User: The target is an ABM domain-containing protein, or possibly one domain of it, and the binder is a nanobody.

Target: MSVVRIVRFKADPADTEEMLVRRAAMVDVVRAKVPGLVEARLSRLEDGTWMDQWHYRTPEDAAAAVADADRHPEVRAAFALVTDPVGEMAEIVDVR

Starting nanobody: EVQLVESGGGLVQAGGSLRLSCVASGISKSLYAMAWYRQPPGNERDWVATIIFGVTLSADSVKGRFTVSRDNAKNTLYLQMNSLEPEDTATYYCWDIFRFIWGQGTLVTVSS

Structure prediction before any mutation:
Amino acid sequence: MSVVRIVRFKADPADTEEMLVRRAAMVDVVRAKVPGLVEARLSRLEDGTWMDQWHYRTPEDAAAAVADADRHPEVRAAFALVTDPVGEMAEIVDVR
Amino acid sequence: EVQLVESGGGLVQAGGSLRLSCVASGISKSLYAMAWYRQPPGNERDWVATIIFGVTLSADSVKGRFTVSRDNAKNTLYLQMNSLEPEDTATYYCWDIFRFIWGQGTLVTVSS
């Protein structure tokens, strides 16, 4: 079964460009480590909160992605611009 | 409010075993993505083991010796630690991955 990790967070609007640059580097590192990362989709909610959805082929892929993530400087750099992160994991049960 | 409380740490001889517990309290009773980390004295926190949707992974340094498990009915995460070595001496923390919450830590000291 495929899964999605959903993280909602805040960031300073002045940091948006830099956040996207750092996020791109983080995505590249994670995808190289975990080929099962299908998609990393970042959306902005109406209130300005960010919602990041990382789709993995299997729960094992999601576990591998988070297991040693903070060892990577690219991951630490991306999260340095993020405040109040809240996440959840979900099973993807239907896609059309 | 979600809180994580670790217990089961202590002093143990090399070759011995300990089982750590992490009790989650709060509103959610859903399956969690949870992890164990450890911080050796004077060092950074190191990842030990993760459990997500019942799938487990462990760091190479503890593979075969440490086992992570979860009892959802008790909202408790366990770390079974066998064949302990002095290098396993650290404060052990549980981590709620999607709530970004750490427990207070429990000290494990392994003497030679």
């Amino acid at each position: 079964m495929s899964v999605v990790r959903i993280v909602r967070f805040k960031a300073d609007p002045a940091d948006t460009e830099e956040m996207l640059v750092r996020r791109a580097a983080m995505v590249d590192v994670v995808r190289a480590k975990v080929p099962g990362l299908v998609e990393a989709r970042l959306s902005r909610l109406e209130d300005g909160t960010w919602m990041d959805q990382w789709h993995y082929r299997t729960p094992e892929d999601a576990a591998a992605a988070v297991a040693d993530a903070d060892r990577h400087p690219e991951v630490r750099a991306a999260f340095a611009l993020v405040t109040d992160p809240v996440g959840e994991m979900a099973e993807i049960v239907d896609v059309r | 409010e979600v809180q994580l409380v670790e217990s089961g740490g202590g002093l143990v001889q090399a070759g011995g075993s300990l089982r750590l517990s992490c009790v989650a309290s709060g509103i959610s009773k859903s399956l969690y993505a949870m992890a164990w980390y450890r911080q050796p004295p004077g060092n950074e926190r190191d990842w030990v083991a993760t459990i997500i949707f019942g799938v487990t992974l462990s760091a190479d340094s503890v593979k075969g010796r440490f086992t992570v498990s979860r009892d959802n009915a008790k909202n408790t995460l366990y770390l079974q630690m066998n064949s302990l070595e002095p290098e396993d001496t650290a404060t052990y923390y549980c981590w709620d991955i999607f709530r970004f919450i750490w427990g207070q830590g429990t000290l494990v000291t392994v003497s030679s």

Where is the site?

Reply: It spans a helical stretch of the target around P59 to D70, helical F79, and strands carrying V3, R5, V7 and V86 to E91. Numbering is sequential along each chain, not by an antibody scheme. All structures and binding outcomes here are computed, not measured.

User: What does K29→R + F98→S do to the nanobody?

Reply: Predicted binding is greatly improved, and this variant becomes the current lead. In CDR3, serine keeps phenylalanine's backbone hydrogen bond with target G87 and adds a bond to the target's M89 backbone. A small polar residue may suit this strand edge. CDR1 position 29 makes no stable contact either way, though neither edit is tested alone.

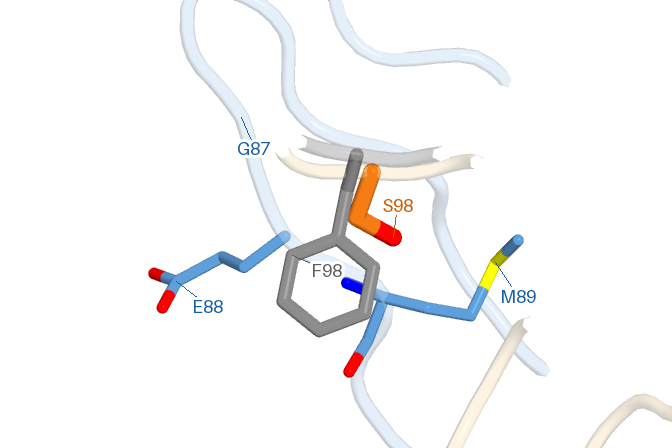
F98→S beside target G87, E88 and M89, with the old side chain gray, the new one orange and the target blue. These views use one predicted model apiece and draw its polar contacts as dashes; the text counts only contacts that most of the models share.

User: What about V55→I?

Reply: It is far inferior by the score. Both side chains at this CDR2 position rest on target P59 and E60. The contacts don't explain the drop, though room for an extra carbon may be lacking.

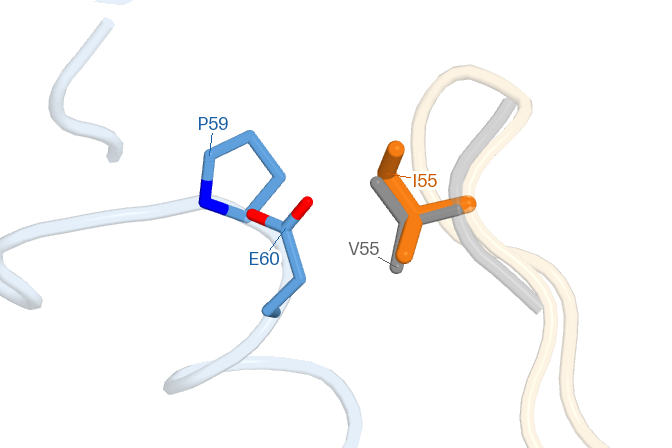
V55→I with target P59 and E60.

User: And F53→L + V55→I?

Reply: Predicted binding is sharply reduced. In CDR2, F53 covers target M1, V3, P59, M89 and A90, whereas leucine reaches only M1 and E91. Losing that hydrophobic coverage could hurt, but V55→I is already costly alone.

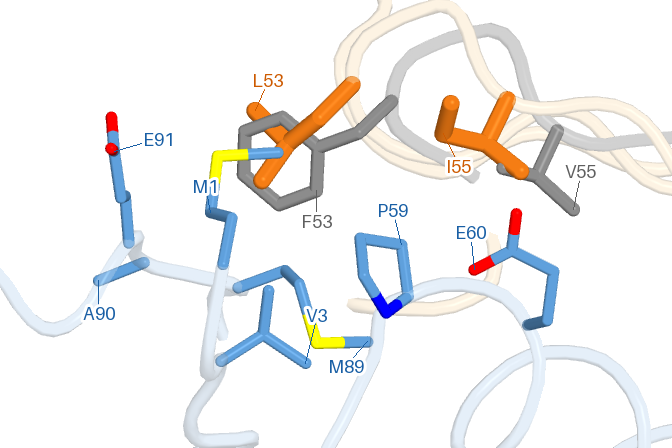
F53→L + V55→I among target V3, P59, E60, M89 and neighbors.

User: How does S98→D fare?

Reply: Predicted binding is essentially unchanged, so S98 stays. Aspartate keeps the hydrogen bonds to target G87 and M89, and its negative charge seems tolerated even beside target E88.

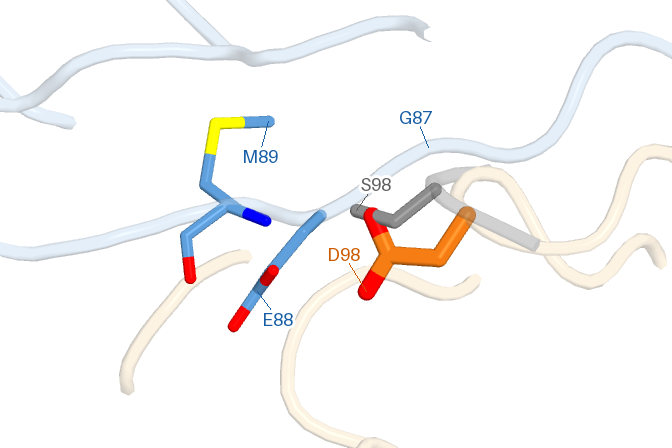
S98→D with target G87, E88 and M89.

User: What happens with T50→V?

Reply: The variant is about level by the score and is not kept. Both of these similarly shaped CDR2 side chains touch target A63, suggesting that threonine's hydroxyl contributes little.

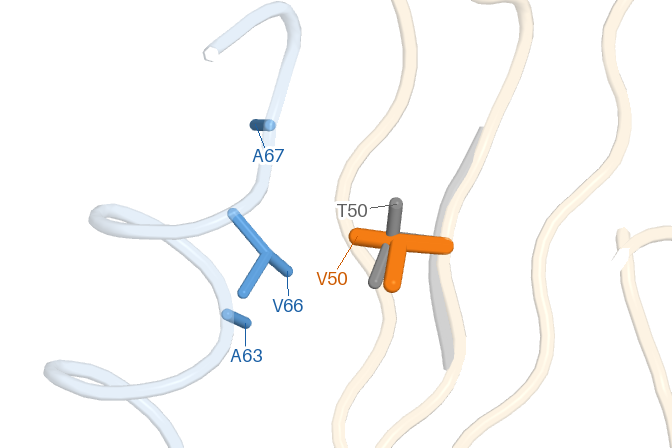
T50→V near target A63, V66 and A67.

User: What comes of A33→S + S98→P?

Reply: Predicted binding holds roughly steady, and the current lead stays. In CDR1, serine touches target M89 as alanine does. Proline retains the backbone bond with target G87 but loses the one to M89, which may therefore be dispensable.

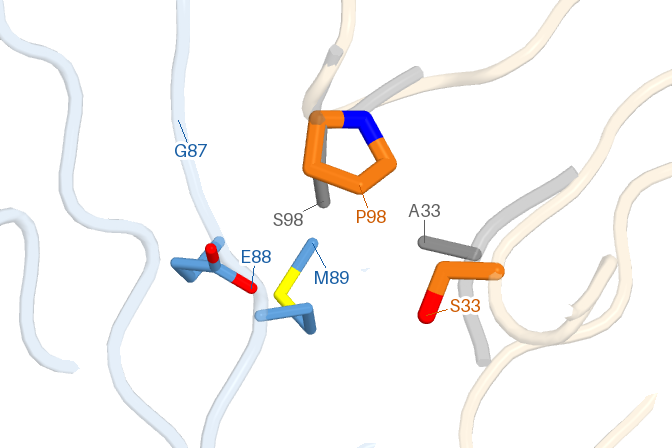
A33→S + S98→P beside target G87, E88 and M89.

User: And V55→L + F100→W?

Reply: Predicted binding is heavily reduced. In the current lead, V55 meets target P59 and E60, while F100 in CDR3 nestles against target V7, F79, P85 and V86. The variant cannot be placed reliably, so crowding by the larger side chains is only a guess.

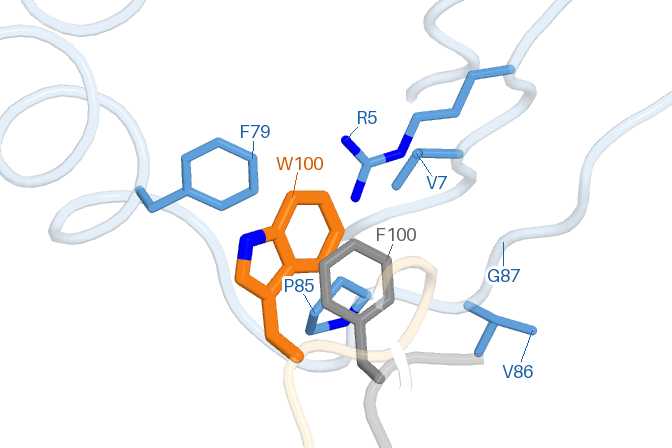
F100→W with target V7, F79, P85, V86 and neighbors.

User: What does I52→E + S98→G give?

Reply: A far inferior variant by the score. In CDR2, glutamate forms a salt bridge with target R5 but gives up isoleucine's contacts with target A62 and A63. Glycine keeps only the backbone bond with target G87. Charge in a nonpolar patch, a looser CDR3, or both could be responsible.

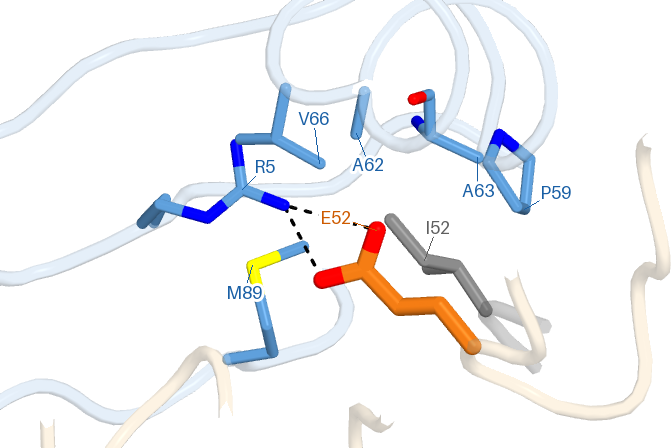
I52→E among target R5, A62, A63, M89 and neighbors.

User: How about A33→T + V55→F?

Reply: Predicted binding is much reduced. Position 33 still touches target M89, and position 55 target P59 and E60, so the contacts offer no explanation. Bulk at 55 is a plausible but unisolated cause.

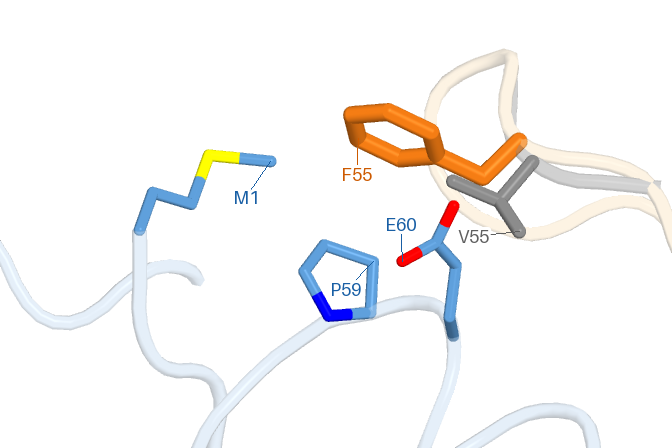
V55→F near target M1, P59 and E60.

User: What does Y32→K do?

Reply: It leaves predicted binding about the same and is set aside. This CDR1 tyrosine only grazes target M89, and lysine finds no lasting partner, so the position appears peripheral.

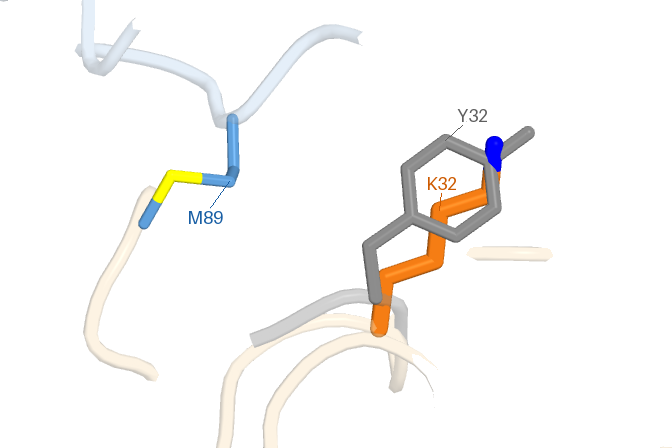
Y32→K with target M89.

User: And I97→F + F100→V?

Reply: By the score, that pair is far inferior. In CDR3, F97 keeps isoleucine's contact with target V66 and adds M89, but loses the backbone bond to target R5. V100 merely brushes target G87, apparently too short for the hydrophobic patch that phenylalanine covers. New framework salt bridges to target R71 do not compensate.

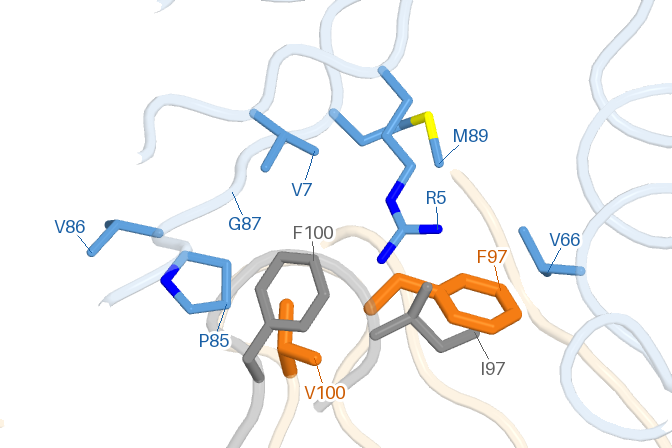
I97→F + F100→V among target R5, V7, V66, P85 and neighbors.

User: What is the result of S98→W?

Reply: A large reduction in predicted binding. Tryptophan adds contacts with target R5 and M89 and a backbone bond with E88. However, binder A33 and I52 lose target M89, and binder F53 loses target A90, suggesting that the big ring displaces neighboring loops.

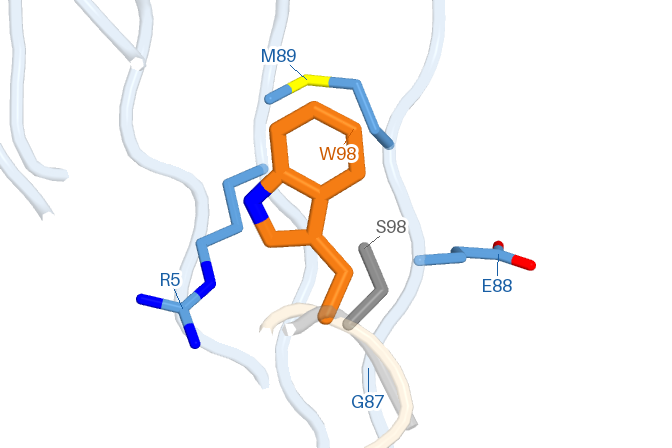
S98→W with target R5, G87, E88 and M89.

User: What about S98→H + F100→W?

Reply: The variant comes out far inferior by the score. Histidine bonds to target R5 but loses serine's bonds to G87 and M89. Tryptophan touches target V75 and F79, abandoning V7, P85 and V86. CDR3 seems to slip off the strand, and either edit could be the cause.

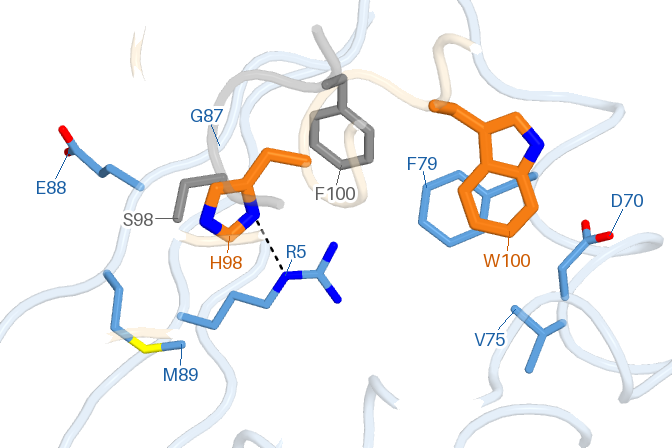
S98→H + F100→W among target R5, V75, F79, G87 and neighbors.

User: How does I97→Y fare?

Reply: Predicted binding is improved, making this the current lead. Like isoleucine, tyrosine lies against target V66 and bonds through its backbone to target R5, while binder S98 loses its links to target E88 and M89. The contacts don't explain the gain, though the ring may fill the space better.

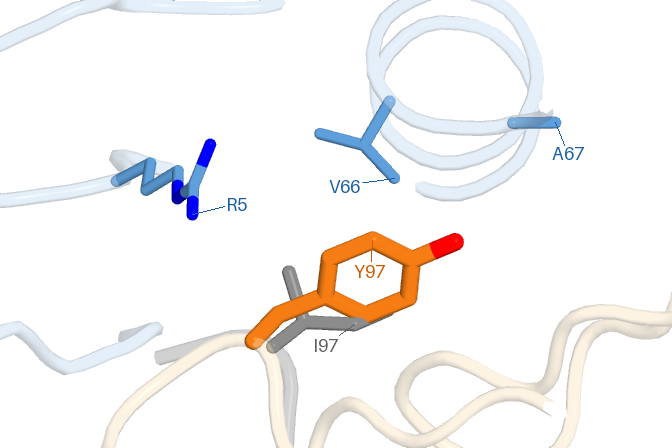
I97→Y near target R5, V66 and A67.

User: And V55→L by itself?

Reply: It is plainly inferior by the score. Leucine keeps valine's contacts with target P59 and E60, while binder F53 loses target M1. Again, anything larger than valine seems to fit less well.

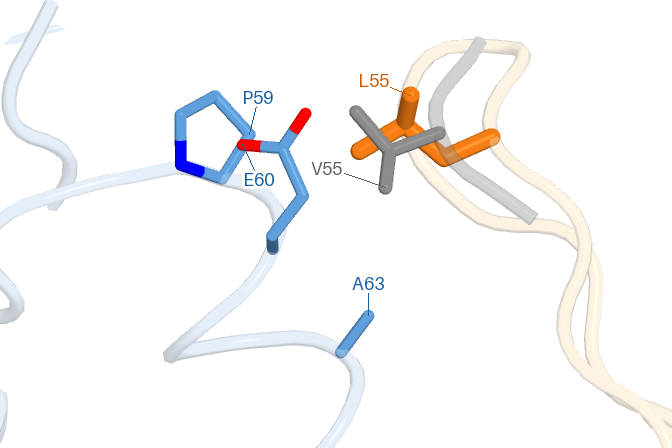
V55→L with target P59, E60 and A63.

User: What happens with L57→Y + Y97→D?

Reply: Predicted binding is strongly reduced. In CDR2, tyrosine trades leucine's contact with target A64 for P59, E60 and A63. Aspartate forms a salt bridge with target R5 but no longer covers V66. That lost packing may matter, though the edits cannot be separated.

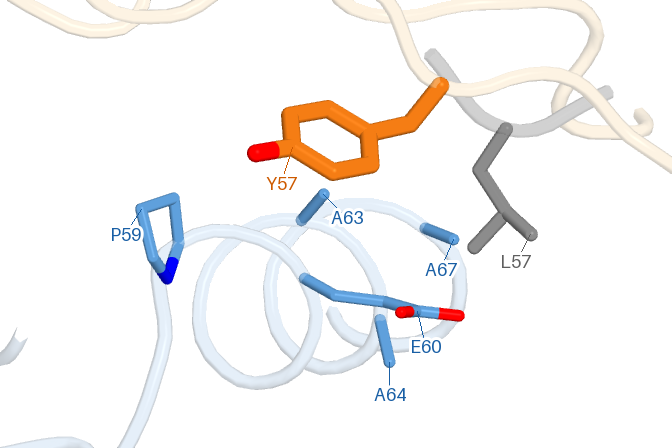
L57→Y + Y97→D, showing position 57 near target P59, E60, A63 and A64.

User: What does Y32→K + I52→L do?

Reply: The pair is superior by the score and becomes the current lead. K32 has no stable contact, and leucine keeps isoleucine's partners, target A62, A63 and M89. Binder Y37 gains packing on target D70, binder V55 reaches target A63, and binder Y97 bonds to the target's V66 backbone. Leucine's shape may seat the nanobody better, since Y32→K alone changes little, although that comparison uses an earlier lead.

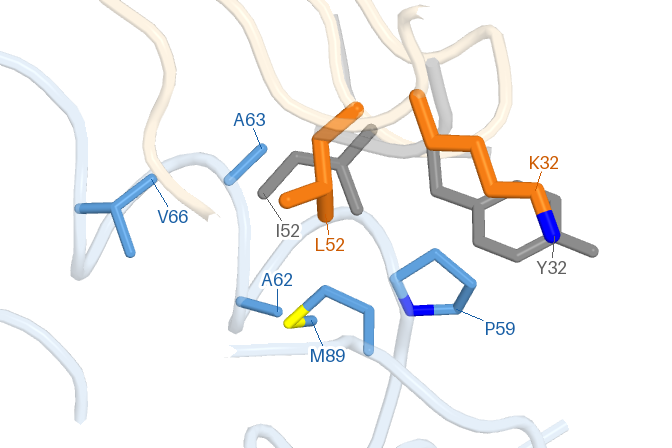
Y32→K + I52→L among target A62, A63, M89 and neighbors.

User: Which design is best overall?

Reply: That one, carrying K29→R + Y32→K + I52→L + I97→Y + F98→S. Its predicted binding is greatly improved over the start, and its interface is modeled with confidence.

Final nanobody: EVQLVESGGGLVQAGGSLRLSCVASGISRSLKAMAWYRQPPGNERDWVATILFGVTLSADSVKGRFTVSRDNAKNTLYLQMNSLEPEDTATYYCWDYSRFIWGQGTLVTVSS

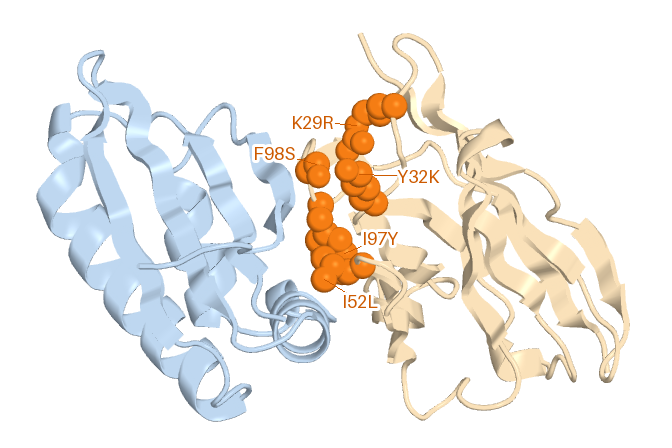
The final complex, with the target pale blue, the binder pale orange and side chains that differ from the start as orange spheres.

User: What does this target want from a binder?

Reply: The predictions favor closely fitted hydrophobic packing, with backbone hydrogen bonds to the target's strands.

In CDR3, they favor tyrosine at 97, covering target V66 and bonding to R5, and a compact residue such as serine or aspartate at 98 that preserves the backbone bond with target G87. Phenylalanine at 100 covers target V7, F79, P85 and V86.

In CDR2, they favor leucine at 52 against target A62, A63 and M89, phenylalanine at 53 over target V3, M89 and A90, and valine at 55 beside target P59 and E60. Binder L57 and framework Y37 and W47 complete the contact along target A63 to D70.

They disfavor enlarging position 55 or putting tryptophan at 98. Replacing F53 or F100, or trading packing at 52 or 97 for a salt bridge with target R5, also fares poorly, though only combined edits test these.